# Reading a minibinder's interface with a snake phospholipase inhibitor

A methionine on a loop of the target meets a tryptophan, a tyrosine and another methionine from the binder. The target is the C-type lectin domain of phospholipase A2 inhibitor A1 from Bothrops neuwiedi, and the binder is a helical minibinder of 93 residues.

Target sequence: LKGSFLIVHKARSFGSGSERMYVTNKEIKNFEALRQICEQADGHIPSPQLENQNKAFANVLERHGKEAYLVVGDSANFTNWAAGEPNKAAGACVKADTHGSWHSASCDDNLLVVCE

Starting binder sequence: DKVDKALKKLEKAFKKLKKKGDFEELKKVLKDFWVNPKKYLTEKQARKLYKLAKKIIKTAEKYPDQKVARRIILMGAAYKQFAEDKFGIDENQ

Backbone model:
């Protein structure tokens, strides 16, 4: 059997529907352009709130070999900051690397467009 | 099996889109199919999914001004990529 696709829903009475679908048009854009693209495609900028969601997000990034923006959720119950992050001197936006680790980033960097 | 039933539901939703322009139903069915990933998807089922995703994208591209159509194009692309990654299926098959 194939292990390239992970089923993350465990409890049928709880937690079903926690998986997120992250999609890309393969374009490389800054934060504001990304926000508009996602809104215009009936979506929004990625905001992974669980480890399995972040892993699904990271799998897209790894497949394309590129970093992408995300927004940190209000609750901050789940985070995946790289060592020394967040470093707000590096920028007001947040990106994930291809391993799913989060970094502060300039909002003007051109990164892979990924929507949630 | 469950995968075949899900594919038939997706096909039915696509036919409704073509007849009635109901992008919202297709979006829901595409999301439902993705949320229950196919750990047992056979190559034959993946080829069917790949071909269906191509048709869905082509149809949705006719409505570039609709947000939901643009969403469906992205969802279709994700399904194509999944089939390509897992089974090596590509445009020439």
């Amino acid at each position: 059997l194939k292990g390239s696709f992970l089923i993350v829903h465990k409890a049928r009475s709880f937690g079903s529907g926690s998986e997120r679908m992250y999609v890309t048009n393969k374009e490389i854009k800054n934060f504001e352009a990304l926000r508009q693209i996602c809104e215009q495609a009936d979506g929004h900028i990625p905001s992974p709130q669980l480890e399995n969601q972040n892993k699904a997000f990271a799998n897209v990034l790894e497949r394309h070999g590129k970093e992408a923006y995300l927004v940190v959720g209000d609750s901050a119950n789940f985070t995946n900051w790289a060592a020394g992050e967040p470093n707000k001197a590096a920028g007001a936006c947040v990106k994930a690397d291809t391993h799913g680790s989060w970094h502060s980033a300039s909002c003007d960097d051109n990164l892979l467009v990924v929507c949630e | 099996d469950k995968v075949d039933k899900a594919l038939k539901k997706l096909e039915k939703a696509f036919k409704k889109l073509k007849k009635k322009g109901d992008f919202e139903e297709l979006k829901k069915v595409l999301k439902d199919f993705w949320v229950n990933p196919k750990k047992y998807l056979t190559e034959k089922q993946a080829r069917k999914l790949y071909k269906l995703a191509k048709k869905i994208i082509k149809t949705a591209e006719k409505y570039p001004d609709q947000k939901v159509a643009r969403r469906i194009i992205l969802m279709g692309a994700a399904y194509k990529q999944f089939a390509e990654d897992k089974f090596g299926i590509d445009e020439n098959q």

That target methionine is M21. The binder also lies against the target's V23 and N25, the stretch from Q40 to D42, and R63, mostly through its fourth helix, with further contacts from its second.

Every structure and binding effect here comes from a prediction model, so each is presumably a fair guess, but none is a measurement. Each step makes one mutation in the current lead, initially the starting design, and is judged against it.

## Along the fourth helix

Q: Step 1 changes M to L at position 75 of the binder's fourth helix, where the methionine rests against the target's M21. What happens?

A: The variant is far less likely to bind, by the model, and the mutation is dropped. No reliable bound structure emerges. Leucine is also hydrophobic, but it is shorter and branched, so this spot may depend on methionine's reach and flexibility.

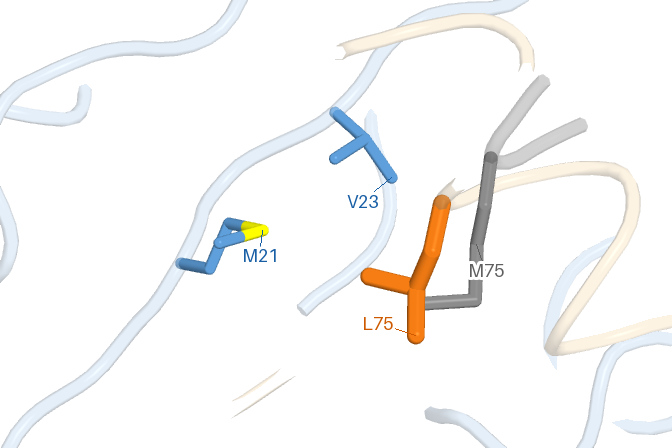
M to L at binder position 75, near M21 and V23, with the old side chain in gray, the new one in orange and target residues in blue. Only one of the repeated predictions is pictured each time, with dashes for its possible hydrogen bonds; only those that persist from model to model count as bonds in the text.

Q: On the same helix, the binder's Q81 lies against the target's R63. What comes of step 2, Q to R at position 81?

A: It is predicted to be severely damaging, and the starting design remains the current lead. The model cannot place the variant with confidence. A likely cause is repulsion, since the mutation brings a positive charge toward the target's R63 and nearby K26.

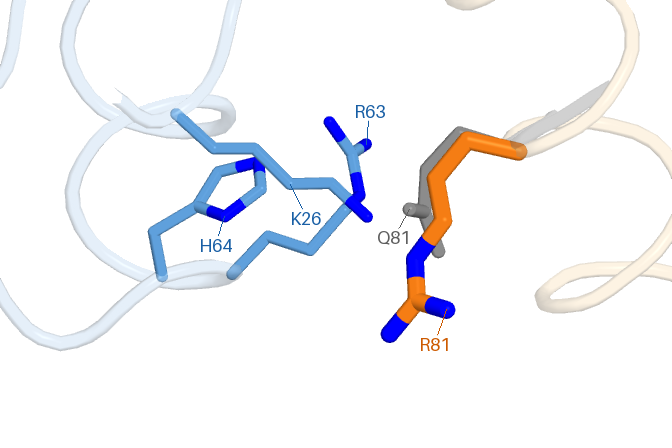
Q to R at binder position 81, overlaid on the earlier design's pose, with target K26, R63 and H64.

## The second helix

Q: Step 3 changes P to S at position 37, in the binder's second helix. The proline makes no consistent contact with the target. How does the variant fare?

A: It is more likely to bind, by the model, and becomes the current lead. Serine makes no consistent contact either, so contacts do not explain the gain. Replacing a rigid proline may let the local backbone settle more favorably.

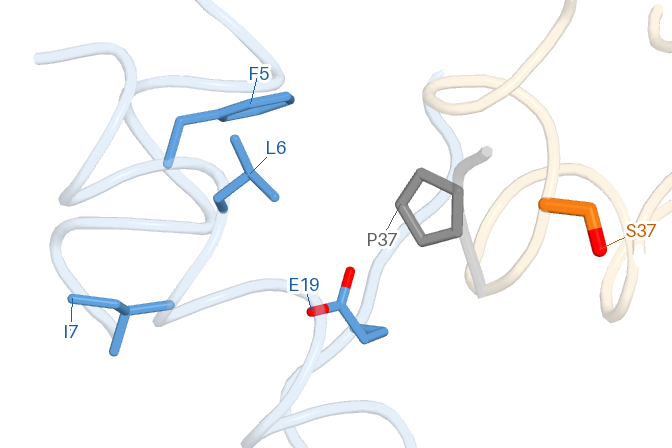
P to S at binder position 37, with target F5, L6, I7 and E19.

Q: The binder's V35 leans on E19, in a target loop. What is the effect of step 4, V to I at position 35?

A: The mutation is predicted to be tolerated, with no clear gain, so valine stays. Isoleucine only grazes E19. Contact between a small hydrocarbon side chain and this glutamate probably contributes little.

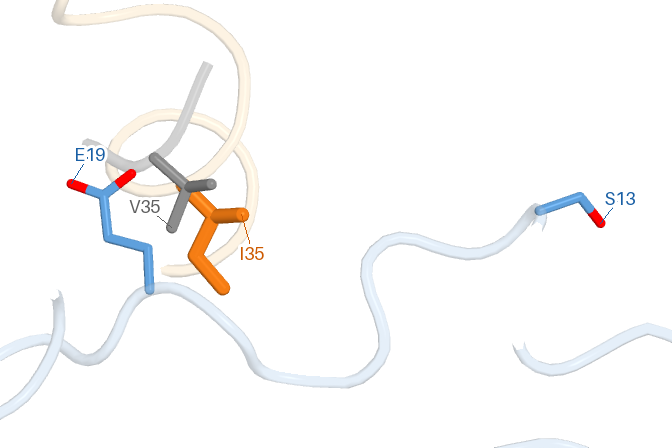
V to I at binder position 35, with target S13 and E19.

## Around the target's M21 and D42

Q: Step 5 changes M to D at position 75, replacing the binder methionine that touches the target's M21. How does the model respond?

A: The mutation is predicted to diminish binding and is discarded. Aspartate still touches M21, though a charged group is a poor partner for a nonpolar one. Since leucine fares even worse, polarity cannot be the whole story. Both replacements are shorter than methionine and branched, which suggests that shape matters.

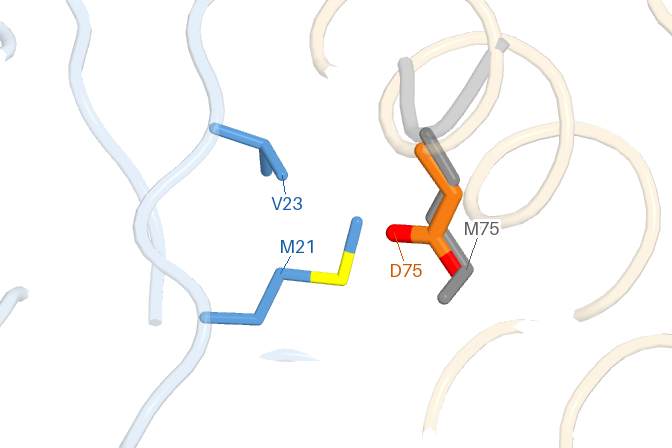
M to D at binder position 75, with target M21 and V23.

Q: R71, on the binder's fourth helix, lies against the target's A41 and D42 and hydrogen-bonds to the backbone of its E116. What follows from step 6, R to W at position 71?

A: The model finds this variant much less likely to bind, and it is set aside. It has no dependable docked position. Tryptophan's broad, rigid ring may not fit a space that a slender side chain can thread through.

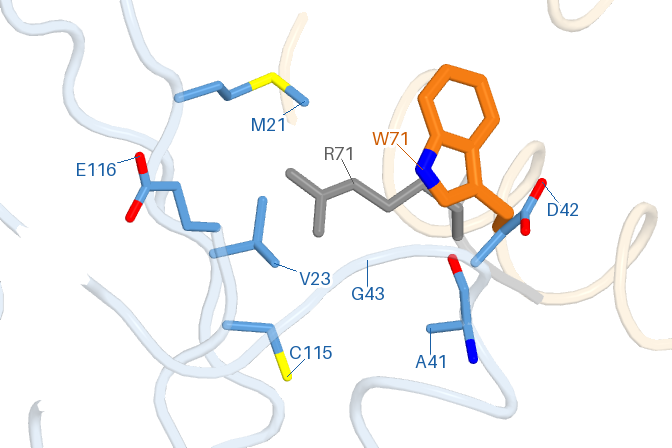
R to W at binder position 71, with target residues including A41, D42 and E116.

Q: Step 7 changes W to F at position 34, in the binder's second helix, where tryptophan sits against the target's M21. What is the result?

A: Binding is predicted to diminish sharply, so tryptophan is kept. The binder shifts, and phenylalanine touches the target's V8, H9, K10 and R20 as well as M21. A wider spread of contacts need not mean a better fit: the smaller ring may fail to hold the original arrangement.

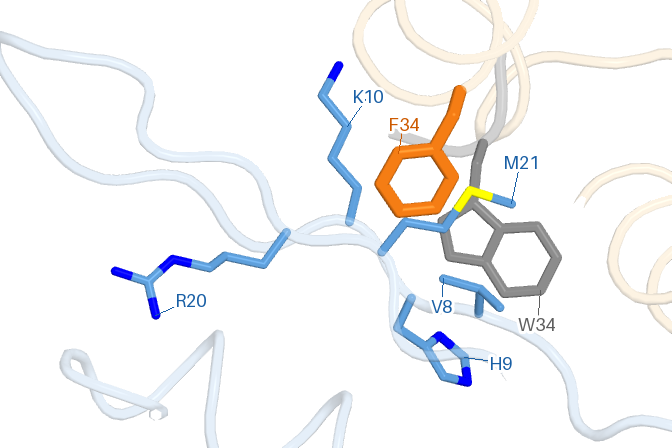
W to F at binder position 34, with target V8, H9, K10, R20 and M21.

Q: Step 8 changes R to E at position 71, replacing the binder arginine that meets the target's A41, D42 and E116. How does it turn out?

A: It is predicted to be highly damaging and is not kept. The model finds no convincing complex. Glutamate would put a negative charge close to the target's acidic D42 and E116, which plausibly repel it.

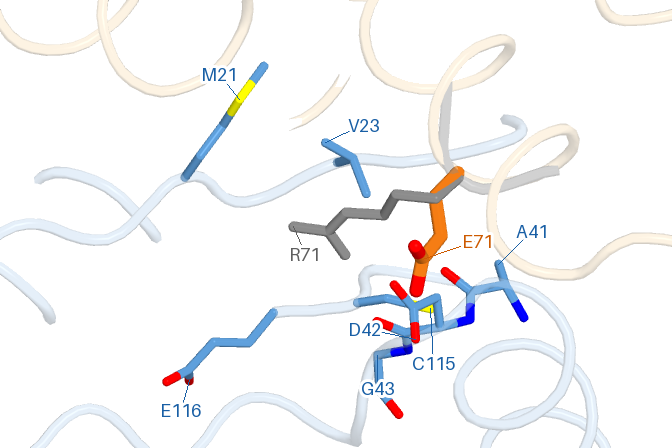
R to E at binder position 71, overlaid on the earlier design's pose, with target residues including A41, D42 and E116.

Q: Step 9 changes R to M at position 71, again removing the binder arginine beside the target's A41, D42 and E116. What does the model predict?

A: The mutation is predicted to boost binding and joins S37 in the current lead. Methionine nestles against the target's V23 and A41, giving up the hydrogen bond to E116. Elsewhere, the binder's K27 gains a hydrogen bond to the backbone of target D42, while the binder's R70 no longer presses against target Q40.

Position 71 evidently does not need a positive charge. A slim, flexible, nonpolar side chain seems to suit V23 and A41, avoiding both tryptophan's bulk and glutamate's charge.

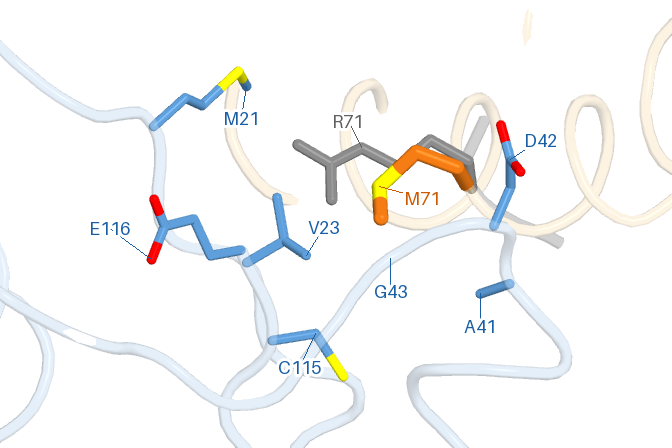
R to M at binder position 71, with target residues including V23, A41, D42 and E116.

Q: The binder's W34 still rests on the target's M21. What happens in step 10, W to L at position 34?

A: By the model, the variant is far less likely to bind, and the current lead stands. The binder again moves, with leucine touching the target's F5 and M21. Both smaller hydrophobic replacements disturb the pose, so tryptophan's large, flat ring probably helps to seat the binder.

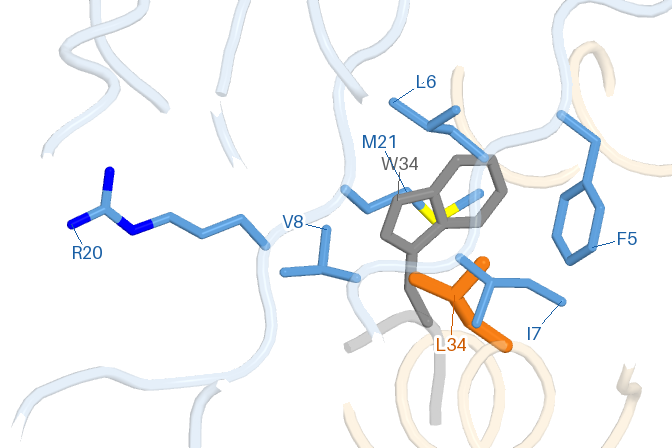
W to L at binder position 34, with target residues including F5, R20 and M21.

## The fourth helix, from the target's Q40 to R63

Q: Step 11 changes K to V at position 67, where the binder's lysine runs along the target's Q40 and D42. How does binding respond?

A: The mutation is predicted to be damaging, and lysine is retained. Valine touches the same residues, and the binder's M71 gains contact with target D42, so lost contacts do not account for the decline. Lysine's positive charge may complement D42, and valine is also less suited to a helix.

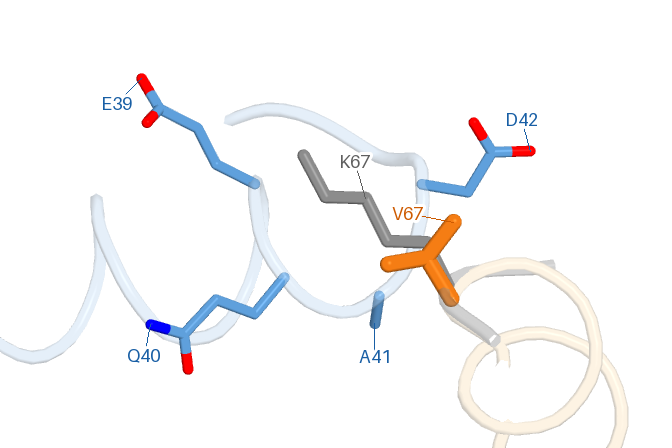
K to V at binder position 67, with target E39, Q40, A41 and D42.

Q: The binder's L74 sits against V23 and N25 of a target loop. What does step 12, L to I at position 74, do?

A: It is predicted to diminish binding greatly and is dropped. The model no longer settles on a trustworthy pose. Isoleucine has the same atoms as leucine but branches closer to the backbone, which may spoil the fit or strain the helix.

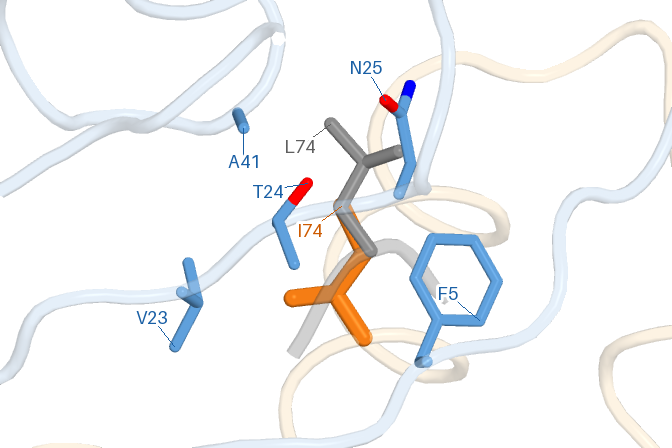
L to I at binder position 74, with target residues including V23, T24 and N25.

Q: Step 13 changes Q to E at position 81, where the binder's glutamine touches the target's R63. What is the outcome?

A: The mutation is predicted to be advantageous and is carried into the current lead. Glutamate stays against R63, forms salt bridges with the target's K26 and R63, and hydrogen-bonds to its H64. The binder's E84 also gains a salt bridge to R63. Together with the arginine result at this position, this suggests that the basic patch favors an opposite charge.

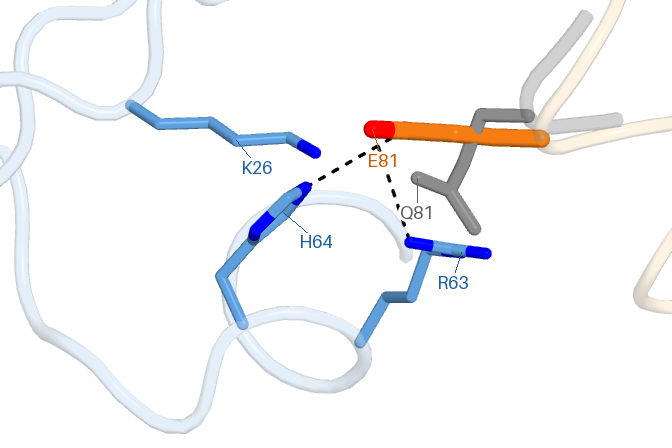
Q to E at binder position 81, with target K26, R63 and H64.

Q: The binder's V68 is in contact with the target's D42. How does step 14, V to A at position 68, fare?

A: The variant is about as likely to bind, by the model, and is not adopted. Alanine scarcely reaches D42. The binder's K67 and R70 gain contact with target A41 and Q40, respectively, while its K27 loses the hydrogen bond to the D42 backbone. These shifts may offset one another.

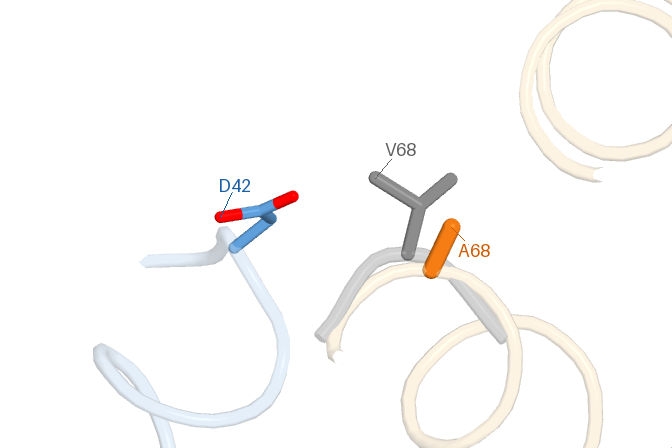
V to A at binder position 68, with target D42.

Q: Step 15 changes D to W at position 85, where the binder's aspartate lies against the target's R63 and forms a salt bridge with it. What follows?

A: The mutation is predicted to be tolerated without improving matters, so aspartate stays. Tryptophan still touches R63, but the salt bridges from binder positions 84 and 85 both disappear. An aromatic ring against arginine may compensate, or those bridges may add little while the binder has E81.

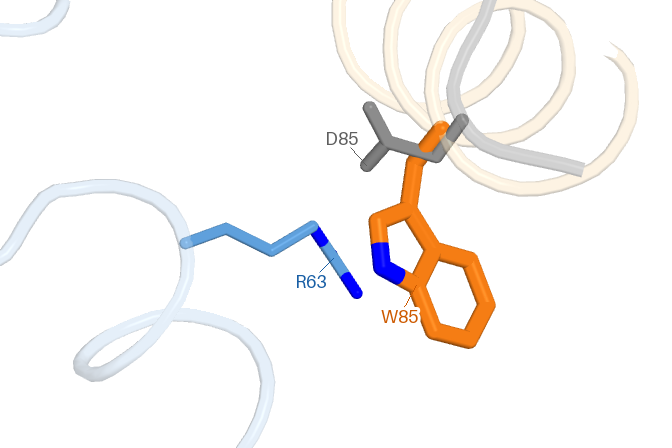
D to W at binder position 85, with target R63.

## The first helix

Q: K2, in the binder's first helix, has no lasting contact with the target. What comes of step 16, K to E at position 2?

A: It is predicted to be neutral, and the current lead is unchanged. Glutamate just brushes the target's H9. This position is probably too peripheral for its charge to matter much.

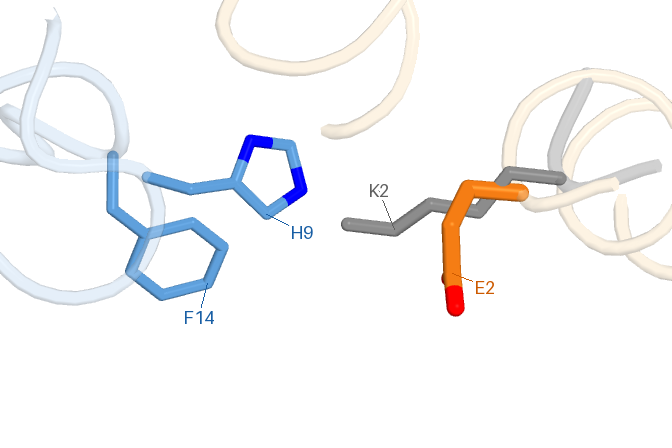
K to E at binder position 2, with target H9 and F14.

## What the target wants

The best design carries three mutations: P to S at position 37, R to M at position 71 and Q to E at position 81. By the model, it is far more likely to bind than the starting design, and its interface is predicted with confidence.

Final binder sequence: DKVDKALKKLEKAFKKLKKKGDFEELKKVLKDFWVNSKKYLTEKQARKLYKLAKKIIKTAEKYPDQKVARMIILMGAAYKEFAEDKFGIDENQ

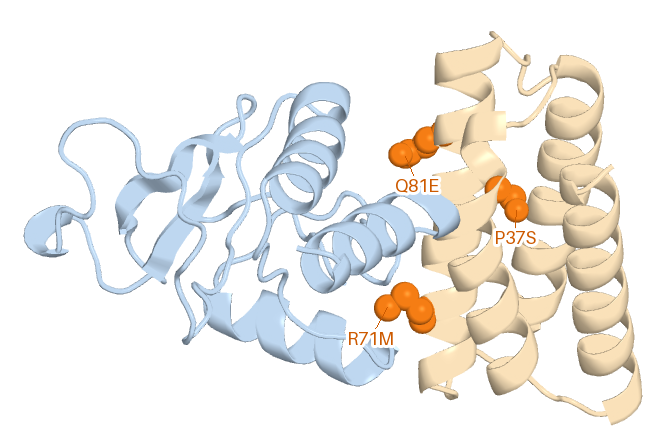
The final complex, with the target in pale blue, the binder in pale orange and side chains that differ from the start as orange spheres.

The predictions favor a closely fitted hydrophobic center. The binder's W34 and M75 meet the target's M21, alongside the untested K31 and Y79, while binder M71 and L74 cover target V23, A41 and N25. This center appears to need a large ring at 34, flexible methionines at 71 and 75, and leucine's shape at 74.

Around it, the predictions favor complementary charge: binder K67 and the untested K27 near the target's D42, and binder E81 facing the target's K26, R63 and H64. Serine is preferred to proline at binder position 37, while positions 2, 35, 68 and 85 tolerate the substitutions tried.

The predictions argue against shrinking the binder's residue 34, against valine at 67, against a bulky ring or an acid at 71, and against arginine at 81. They also warn against branched replacements for methionine at 75 and isoleucine at 74, where even a conservative hydrophobic swap can carry a large predicted cost.